Q: The target is bacterial holo-[acyl-carrier-protein] synthase: MIIGVGTDLVEIARIAQSIERLGERFIDRILTAAEKERWSEISNLEKANSFVAKRFAAKEAAVKALGTGIGLGVSFQHFNVSNLPSGQPVLTVDESIIARYDFPVSWHLSLTDEKAYAQAFVILESK

The starting binder is a nanobody, numbered sequentially along its chain: QVQLVESGGGSVQAGGSLRLSCAASGYTSSIKSMGWFRQAPGKEREGVAALITKSGRTYYADSVKGRFTVSLDNAKNTVYLQMNSLKPEDTALYYCAASERYMGPSFSPESIDYWGQGTQVTVSA

Predicted structure:
Amino acid sequence: MIIGVGTDLVEIARIAQSIERLGERFIDRILTAAEKERWSEISNLEKANSFVAKRFAAKEAAVKALGTGIGLGVSFQHFNVSNLPSGQPVLTVDESIIARYDFPVSWHLSLTDEKAYAQAFVILESK
Amino acid sequence: QVQLVESGGGSVQAGGSLRLSCAASGYTSSIKSMGWFRQAPGKEREGVAALITKSGRTYYADSVKGRFTVSLDNAKNTVYLQMNSLKPEDTALYYCAASERYMGPSFSPESIDYWGQGTQVTVSA
Repeated sequence: MIIGVGTDLVEIARIAQSIERLGERFIDRILTAAEKERWSEISNLEKANSFVAKRFAAKEAAVKALGTGIGLGVSFQHFNVSNLPSGQPVLTVDESIIARYDFPVSWHLSLTDEKAYAQAFVILESK
Repeated sequence: QVQLVESGGGSVQAGGSLRLSCAASGYTSSIKSMGWFRQAPGKEREGVAALITKSGRTYYADSVKGRFTVSLDNAKNTVYLQMNSLKPEDTALYYCAASERYMGPSFSPESIDYWGQGTQVTVSA
């Protein structure tokens, strides 16, 4: 059964501007340690900014599917986006968030980007 | 500990070029970013260019974009600053900088763990 659905559309230039203004503080707020290691391996600046934009969008979408917003025990750090060898994105959610449900849940993530935008779509469902 | 040794400073006429070098030695495996700062007389130390050592991704101050290029020779643990189309406003003491954190476009001096002693660049009209 679907518990929640969330989507977010992000202008990549807005993310780039935030990184330019706030620097490492912005990166540290949005990306997990594992994601930050991946980000540090990207040599092309536009791809690095798109990487951050996709994770920002994914985590905003996840929070919308959850229905709580950021705050009150929910932060960007509770969500991690990784990739299968095929390149398929996978959303992993911290146990403290999942513990809010007394039934098992599944998270589904789709990511895409186009020239100026990154988009994420998240489904939260009960198993 | 990490030691940074700059070289390549000097005097040049406006429109000229210089290449600064900074050799890093010691416990360099902990360094995640390197770059260059400068300080003109009567001004605060400001960031010029930075590089993330793992990927080579670079950041530049707006005042030097298109004129300066930062690069890293991993084999020599040496970071370079190629300075082209020099202007009198570029006259400053140039410092090599290294951090165990990722130095981003904010160029915060507070995030720098290691400083070189500085090399003078003088650009005459």

A: All structures and binding outcomes here are computed predictions, not measurements.

Q: In the first round, is the binder mutation Ser55Asp bad news for binding?

A: Yes, predicted binding is far worse. Ser55, in CDR2, hydrogen-bonds to the backbone of target Ser40 and rests against Glu41 and Ser43. The variant has no reliable pose, but a negative charge beside Glu41 is plausibly unwelcome.

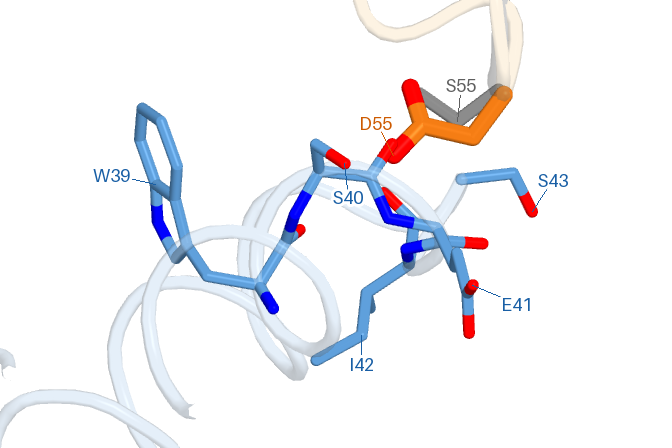
Ser55Asp laid onto the starting pose near target Ser40, Glu41 and Ser43, with the old side chain gray, the new one orange and target residues blue. These views use one predicted model apiece and draw its polar contacts as dashes; the discussion ignores those that don't recur across predictions.

Q: How would you tag Ser55Gln with Arg57Ser: better, worse or tie?

A: Worse by far, with no dependable pose predicted. Binder Arg57, also in CDR2, hydrogen-bonds to the backbone of target Trp39 and Ile42 and lies against Trp39, Ser43, Leu45 and Ala48. Serine probably cannot span that surface, though either mutation could be responsible.

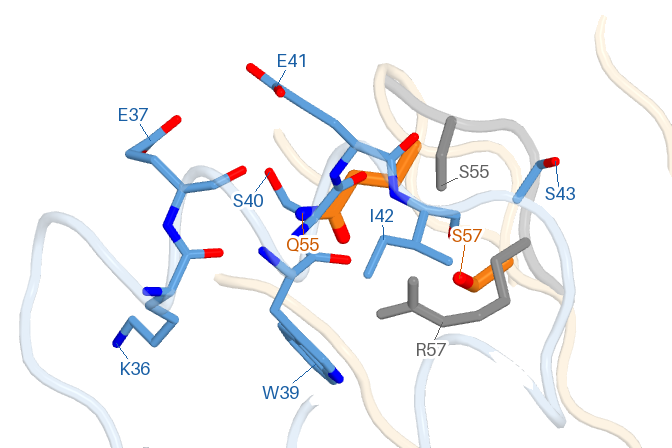
Ser55Gln and Arg57Ser laid onto the starting pose near target Trp39, Ser40 and Ile42.

Q: Should the combination of Lys32Gln, Ser55Phe and Ser106Glu be avoided?

A: Yes, predicted binding drops steeply. Lys32 in CDR1 only grazes target Glu37, and Ser106 in CDR3 grazes Glu20 and Gly23. Phenylalanine removes the hydroxyl at binder position 55, and the other mutations make the binder more negative near acidic residues. With no trustworthy pose, these remain possible causes only.

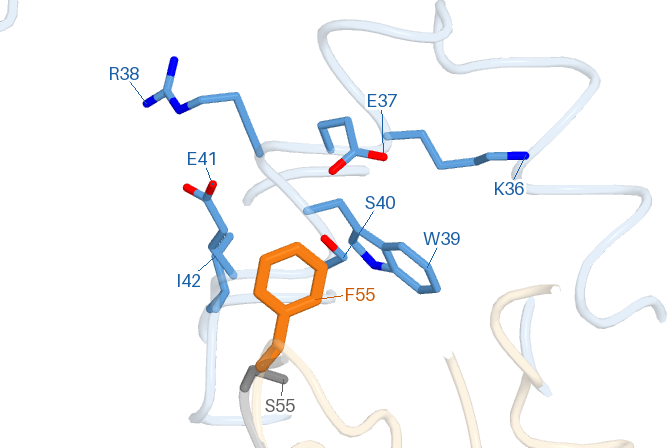
Ser55Phe laid onto the starting pose near target Ser40 and Glu41.

Q: What consequence does Arg57Ser with Pro105Val have?

A: Predicted binding becomes much weaker, and the pose is uncertain. Pro105, in CDR3, sits against target Ile19 and Glu20. Losing the binder's Arg57 contacts is again a suspect, but the valine may contribute too.

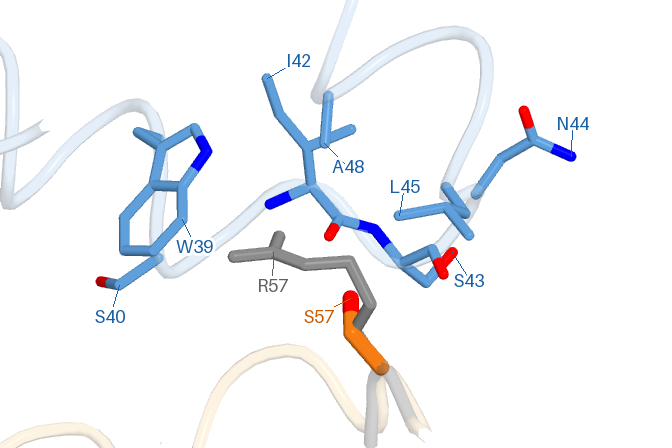
Arg57Ser laid onto the starting pose near target Trp39, Ile42 and Leu45.

Q: Is binding better after Arg57Trp, Tyr59Ile and Tyr102Trp?

A: No, it is predicted to be worse, without a clear pose. Tyr59 in CDR2 touches target Leu45, while Tyr102 in CDR3 lies against Trp39 and Ser40 and hydrogen-bonds to the latter. Tryptophan at binder position 57 offers bulk but fewer hydrogen-bond donors than arginine, which may matter.

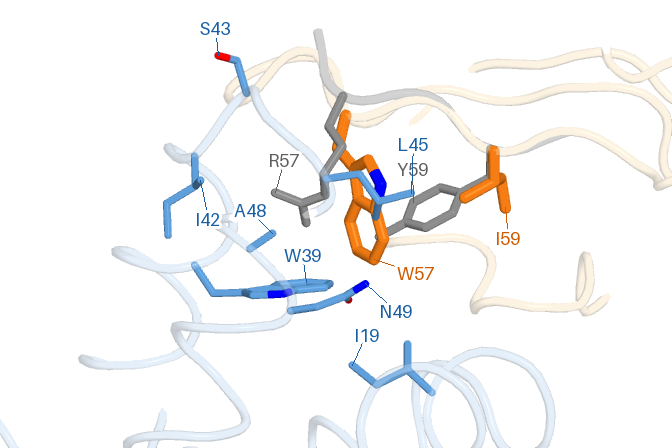
Arg57Trp and Tyr59Ile laid onto the starting pose near target Trp39, Ile42 and Leu45.

Q: Is Tyr59Phe with Ser106Val bad news?

A: Yes, the predicted loss is large. Both mutations remove a hydroxyl, one near target Leu45 and the other near Glu20 and Gly23. The old contacts don't explain such a drop, and no new ones can be trusted. The starting sequence remains the working design.

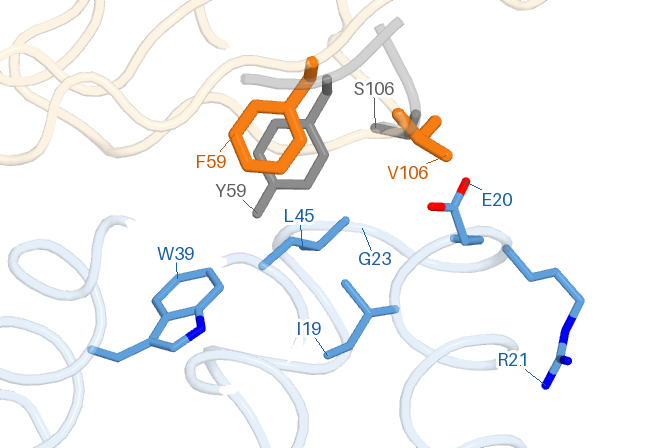
Tyr59Phe and Ser106Val near target Glu20, Gly23 and Leu45.

Q: Better, worse or tie for Ile52Phe with Tyr102Trp?

A: Better, as predicted. Ile52 in CDR2 hardly reaches target Ser40, whereas phenylalanine settles against both Trp39 and Ser40. Binder Trp102 still covers those residues, although the tyrosine's hydrogen bond is gone, and binder Arg101 gains a salt bridge to target Glu24. Broader aromatic contact probably helps, but neither mutation can take sole credit. Both enter the working design.

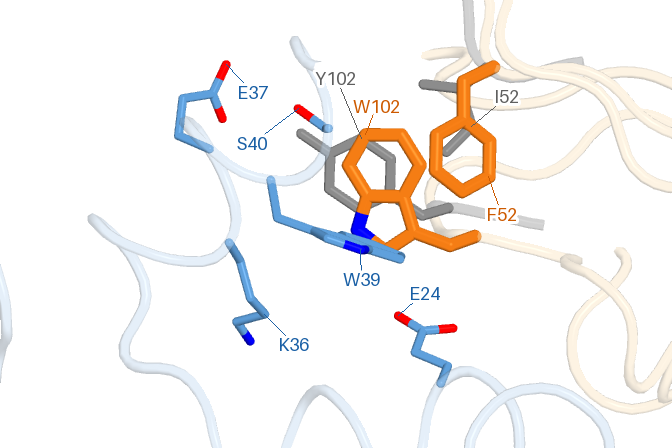
Ile52Phe and Tyr102Trp near target Glu24, Trp39 and Ser40.

Q: Should Lys54Arg, Tyr59Gln and Ser111Met together be avoided?

A: Yes, predicted binding falls sharply and no convincing pose emerges. Lys54, in CDR2, forms salt bridges with target Glu37 and Glu41; arginine keeps the charge but changes its geometry. Glutamine removes the ring beside target Leu45, and Ser111 in CDR3 merely brushes Glu24. The effects cannot be separated.

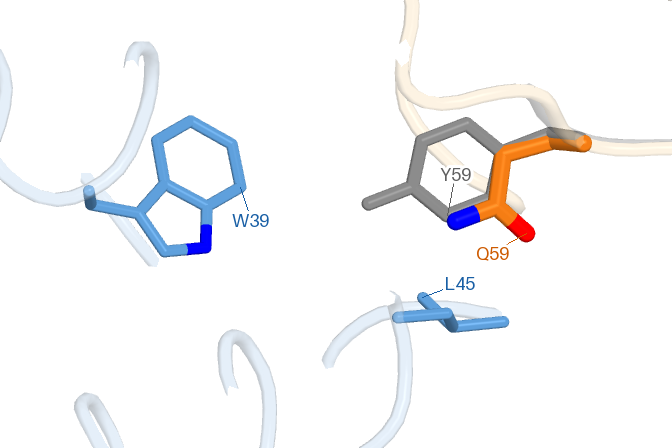
Tyr59Gln laid onto the working design's pose near target Trp39 and Leu45.

Q: What does Pro105Arg do to binding?

A: It becomes much weaker in the prediction. The binder's proline rests on target Ile19, and a long, charged side chain may suit that hydrophobic spot poorly. The variant's pose is too uncertain to confirm this.

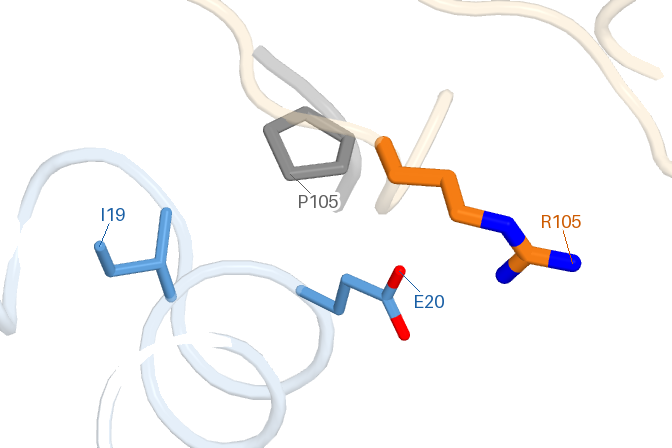
Pro105Arg near target Ile19 and Glu20.

Q: Is binding better after Lys54Asp, Ser55Asp and Arg101Glu?

A: No, it is predicted to be far worse, with no reliable pose. Binder Lys54 pairs with target Glu37 and Glu41, and Arg101 in CDR3 with Glu24. Reversing both charges likely turns attraction into repulsion, and Ser55Asp is already unfavorable alone.

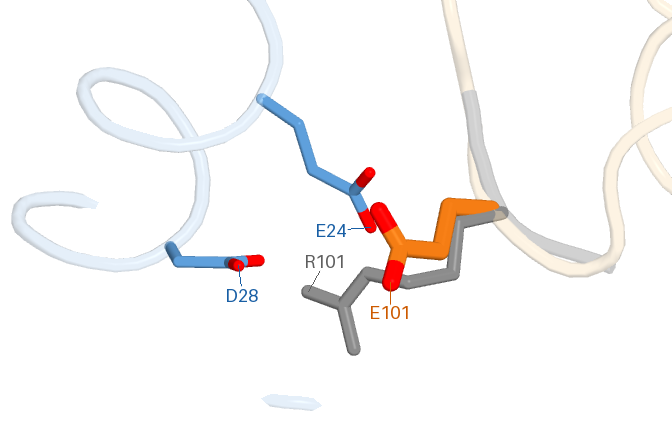
Arg101Glu laid onto the working design's pose near target Glu24 and Asp28.

Q: Is Pro105Leu bad news for the binder?

A: No, the prediction is good news. Proline touches only target Ile19, while leucine also reaches Gly23, Glu24 and Trp39. A longer nonpolar side chain seems to fill this patch better, even though binder Asp62 now lies near the like-charged target Glu20. Leu105 joins the working design.

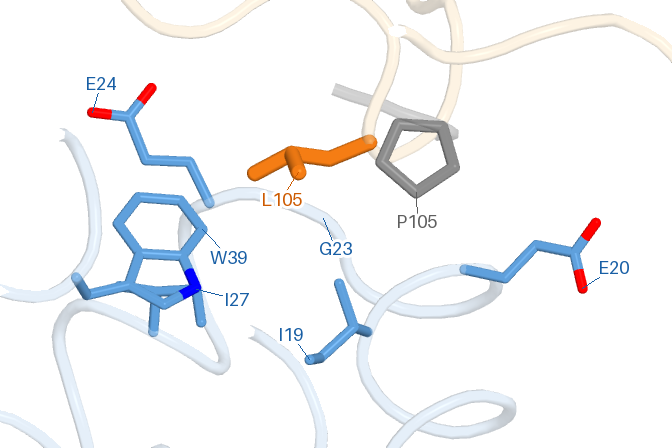
Pro105Leu near target Ile19, Gly23, Glu24 and Trp39.

Q: Which tag fits Glu100Lys with Leu105Pro: better, worse or tie?

A: Worse, by prediction. Binder position 100, in CDR3, makes no lasting target contact with either residue. Proline keeps target Ile19 and Gly23 but loses Glu24 and Trp39, and binder Trp102 also loses Glu24. A new salt bridge from binder Lys32 to Glu37 apparently cannot compensate.

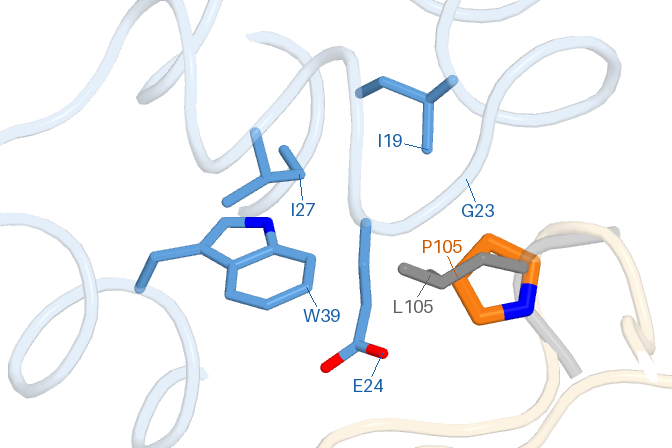
Leu105Pro near target Ile19, Gly23, Glu24 and Trp39.

Q: Should Lys54His be avoided?

A: Yes, predicted binding drops greatly. Histidine still touches target Glu41, but the salt bridges to Glu37 and Glu41 disappear. It is shorter than lysine and mostly uncharged, so this single mutation suggests that the charge pairing matters.

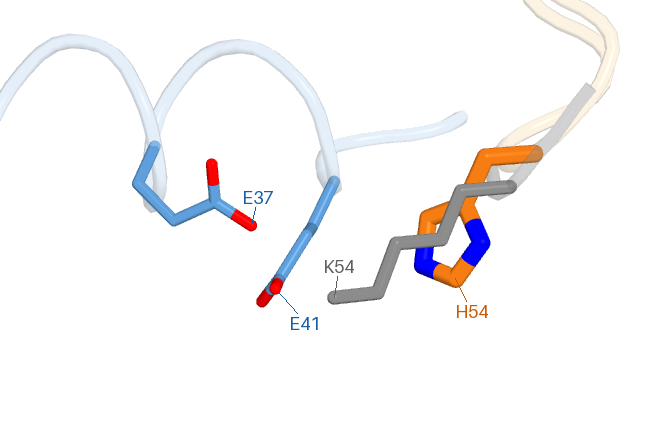
Lys54His near target Glu37 and Glu41.

Q: What is the consequence of Ser106Leu?

A: Predicted binding becomes far weaker. Serine skims target Glu20 and Gly23, but leucine finds no stable contact. The surrounding loop seems to rearrange: binder Leu105 loses Ile19 and Gly23, and Trp102 loses Glu24. New contacts from binder Met103 to Glu24 and Trp39, and from Phe107 to Glu20, apparently fall short of replacing them.

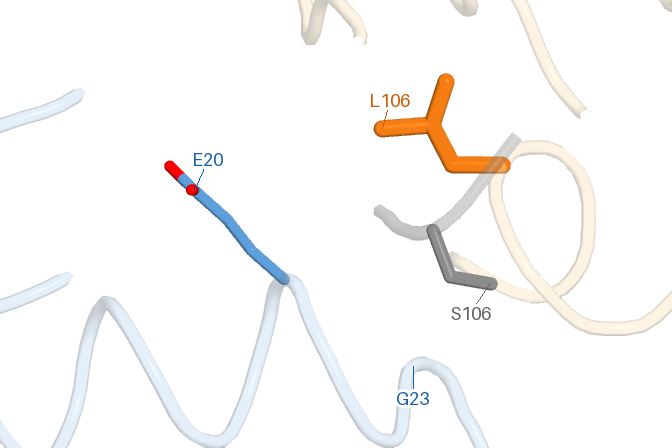
Ser106Leu near target Glu20 and Gly23.

Q: Is binding better after Ser55Glu, Thr58Asp and Ser106Ala?

A: No, the prediction is far worse and the pose unresolved. Glutamate replaces the serine bonded to target Ser40, putting a negative charge beside Glu41, a plausible problem. Thr58 in CDR2 has only a glancing contact with target Leu45, as Ser106 does with Glu20 and Gly23, but their mutations may also contribute.

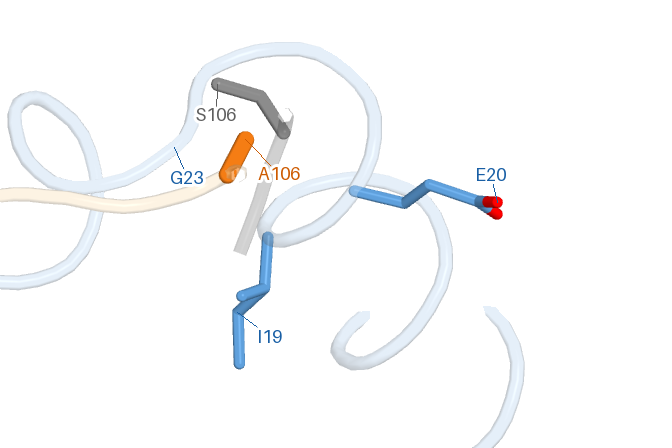
Ser106Ala laid onto the working design's pose near target Ile19, Glu20 and Gly23.

Q: Are Tyr59His, Trp102Tyr and Ser106Asp together bad news?

A: No, predicted binding is far better, and the pose shifts. Binder Asp106 trades serine's faint contacts for a salt bridge, close packing and a backbone-to-backbone hydrogen bond with target Arg21. Binder Tyr102 keeps tryptophan's contacts with Glu24, Lys36 and Trp39, leaves Ser40, and adds backbone hydrogen bonding with Glu24. Binder position 59 moves from target Leu45 to Glu20.

Binder Lys65 also gains a salt bridge to Glu20, and Leu105 bonds backbone to backbone with Glu20 and Arg21. Meanwhile, binder Phe52 and Ser55 lose Ser40, and Ser55 loses Glu41. The new polar network probably outweighs these losses, though no one mutation can be credited. All three are carried forward.

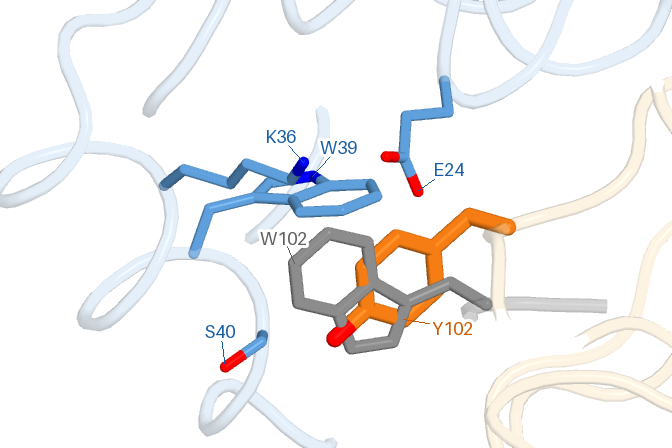
Trp102Tyr near target Glu24, Lys36, Trp39 and Ser40.

Q: Which design is best overall?

A: That one, with a confidently modelled interface and predicted binding far better than the start. It carries Ile52Phe, Tyr59His, Pro105Leu and Ser106Asp, with the original tyrosine back at 102.

Its sequence is: QVQLVESGGGSVQAGGSLRLSCAASGYTSSIKSMGWFRQAPGKEREGVAALFTKSGRTHYADSVKGRFTVSLDNAKNTVYLQMNSLKPEDTALYYCAASERYMGLDFSPESIDYWGQGTQVTVSA

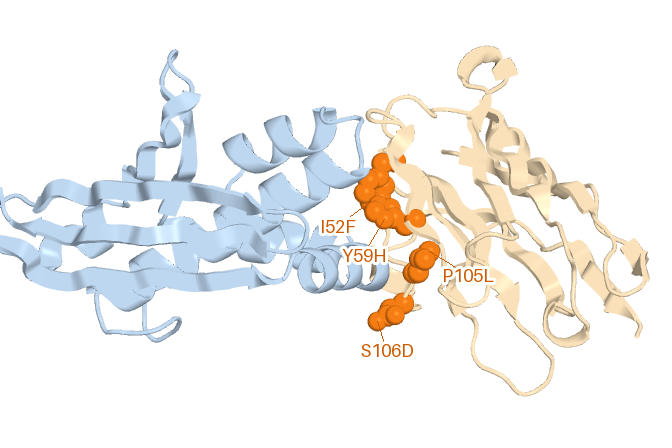
The final complex, with the target pale blue, the binder pale orange and side chains that differ from the start as orange spheres.

Q: What does this target want from a binder?

A: The predictions favor two anchoring regions. In CDR2, they favor Lys54's positive charge against target Glu41, Arg57's long side chain bonding to the backbone of Trp39 and Ile42, and an aromatic ring at 52 against Trp39. In CDR3, they favor an aromatic at 102 across target Glu24, Lys36 and Trp39, leucine at 105, and aspartate at 106 facing Arg21, with this loop's backbone bonded to Glu20, Arg21 and Glu24. Binder His59 and Lys65 meet target Glu20, and Arg101 meets Glu24. His59 and Asp106 are supported only together, alongside Tyr102.

The predictions disfavor histidine at binder position 54, aspartate at 55, arginine at 105 and leucine at 106, each tested alone. Combined mutations also caution against replacing Arg57, substituting Ser55 in other ways, or turning the binder's positive charges negative opposite the target's glutamates.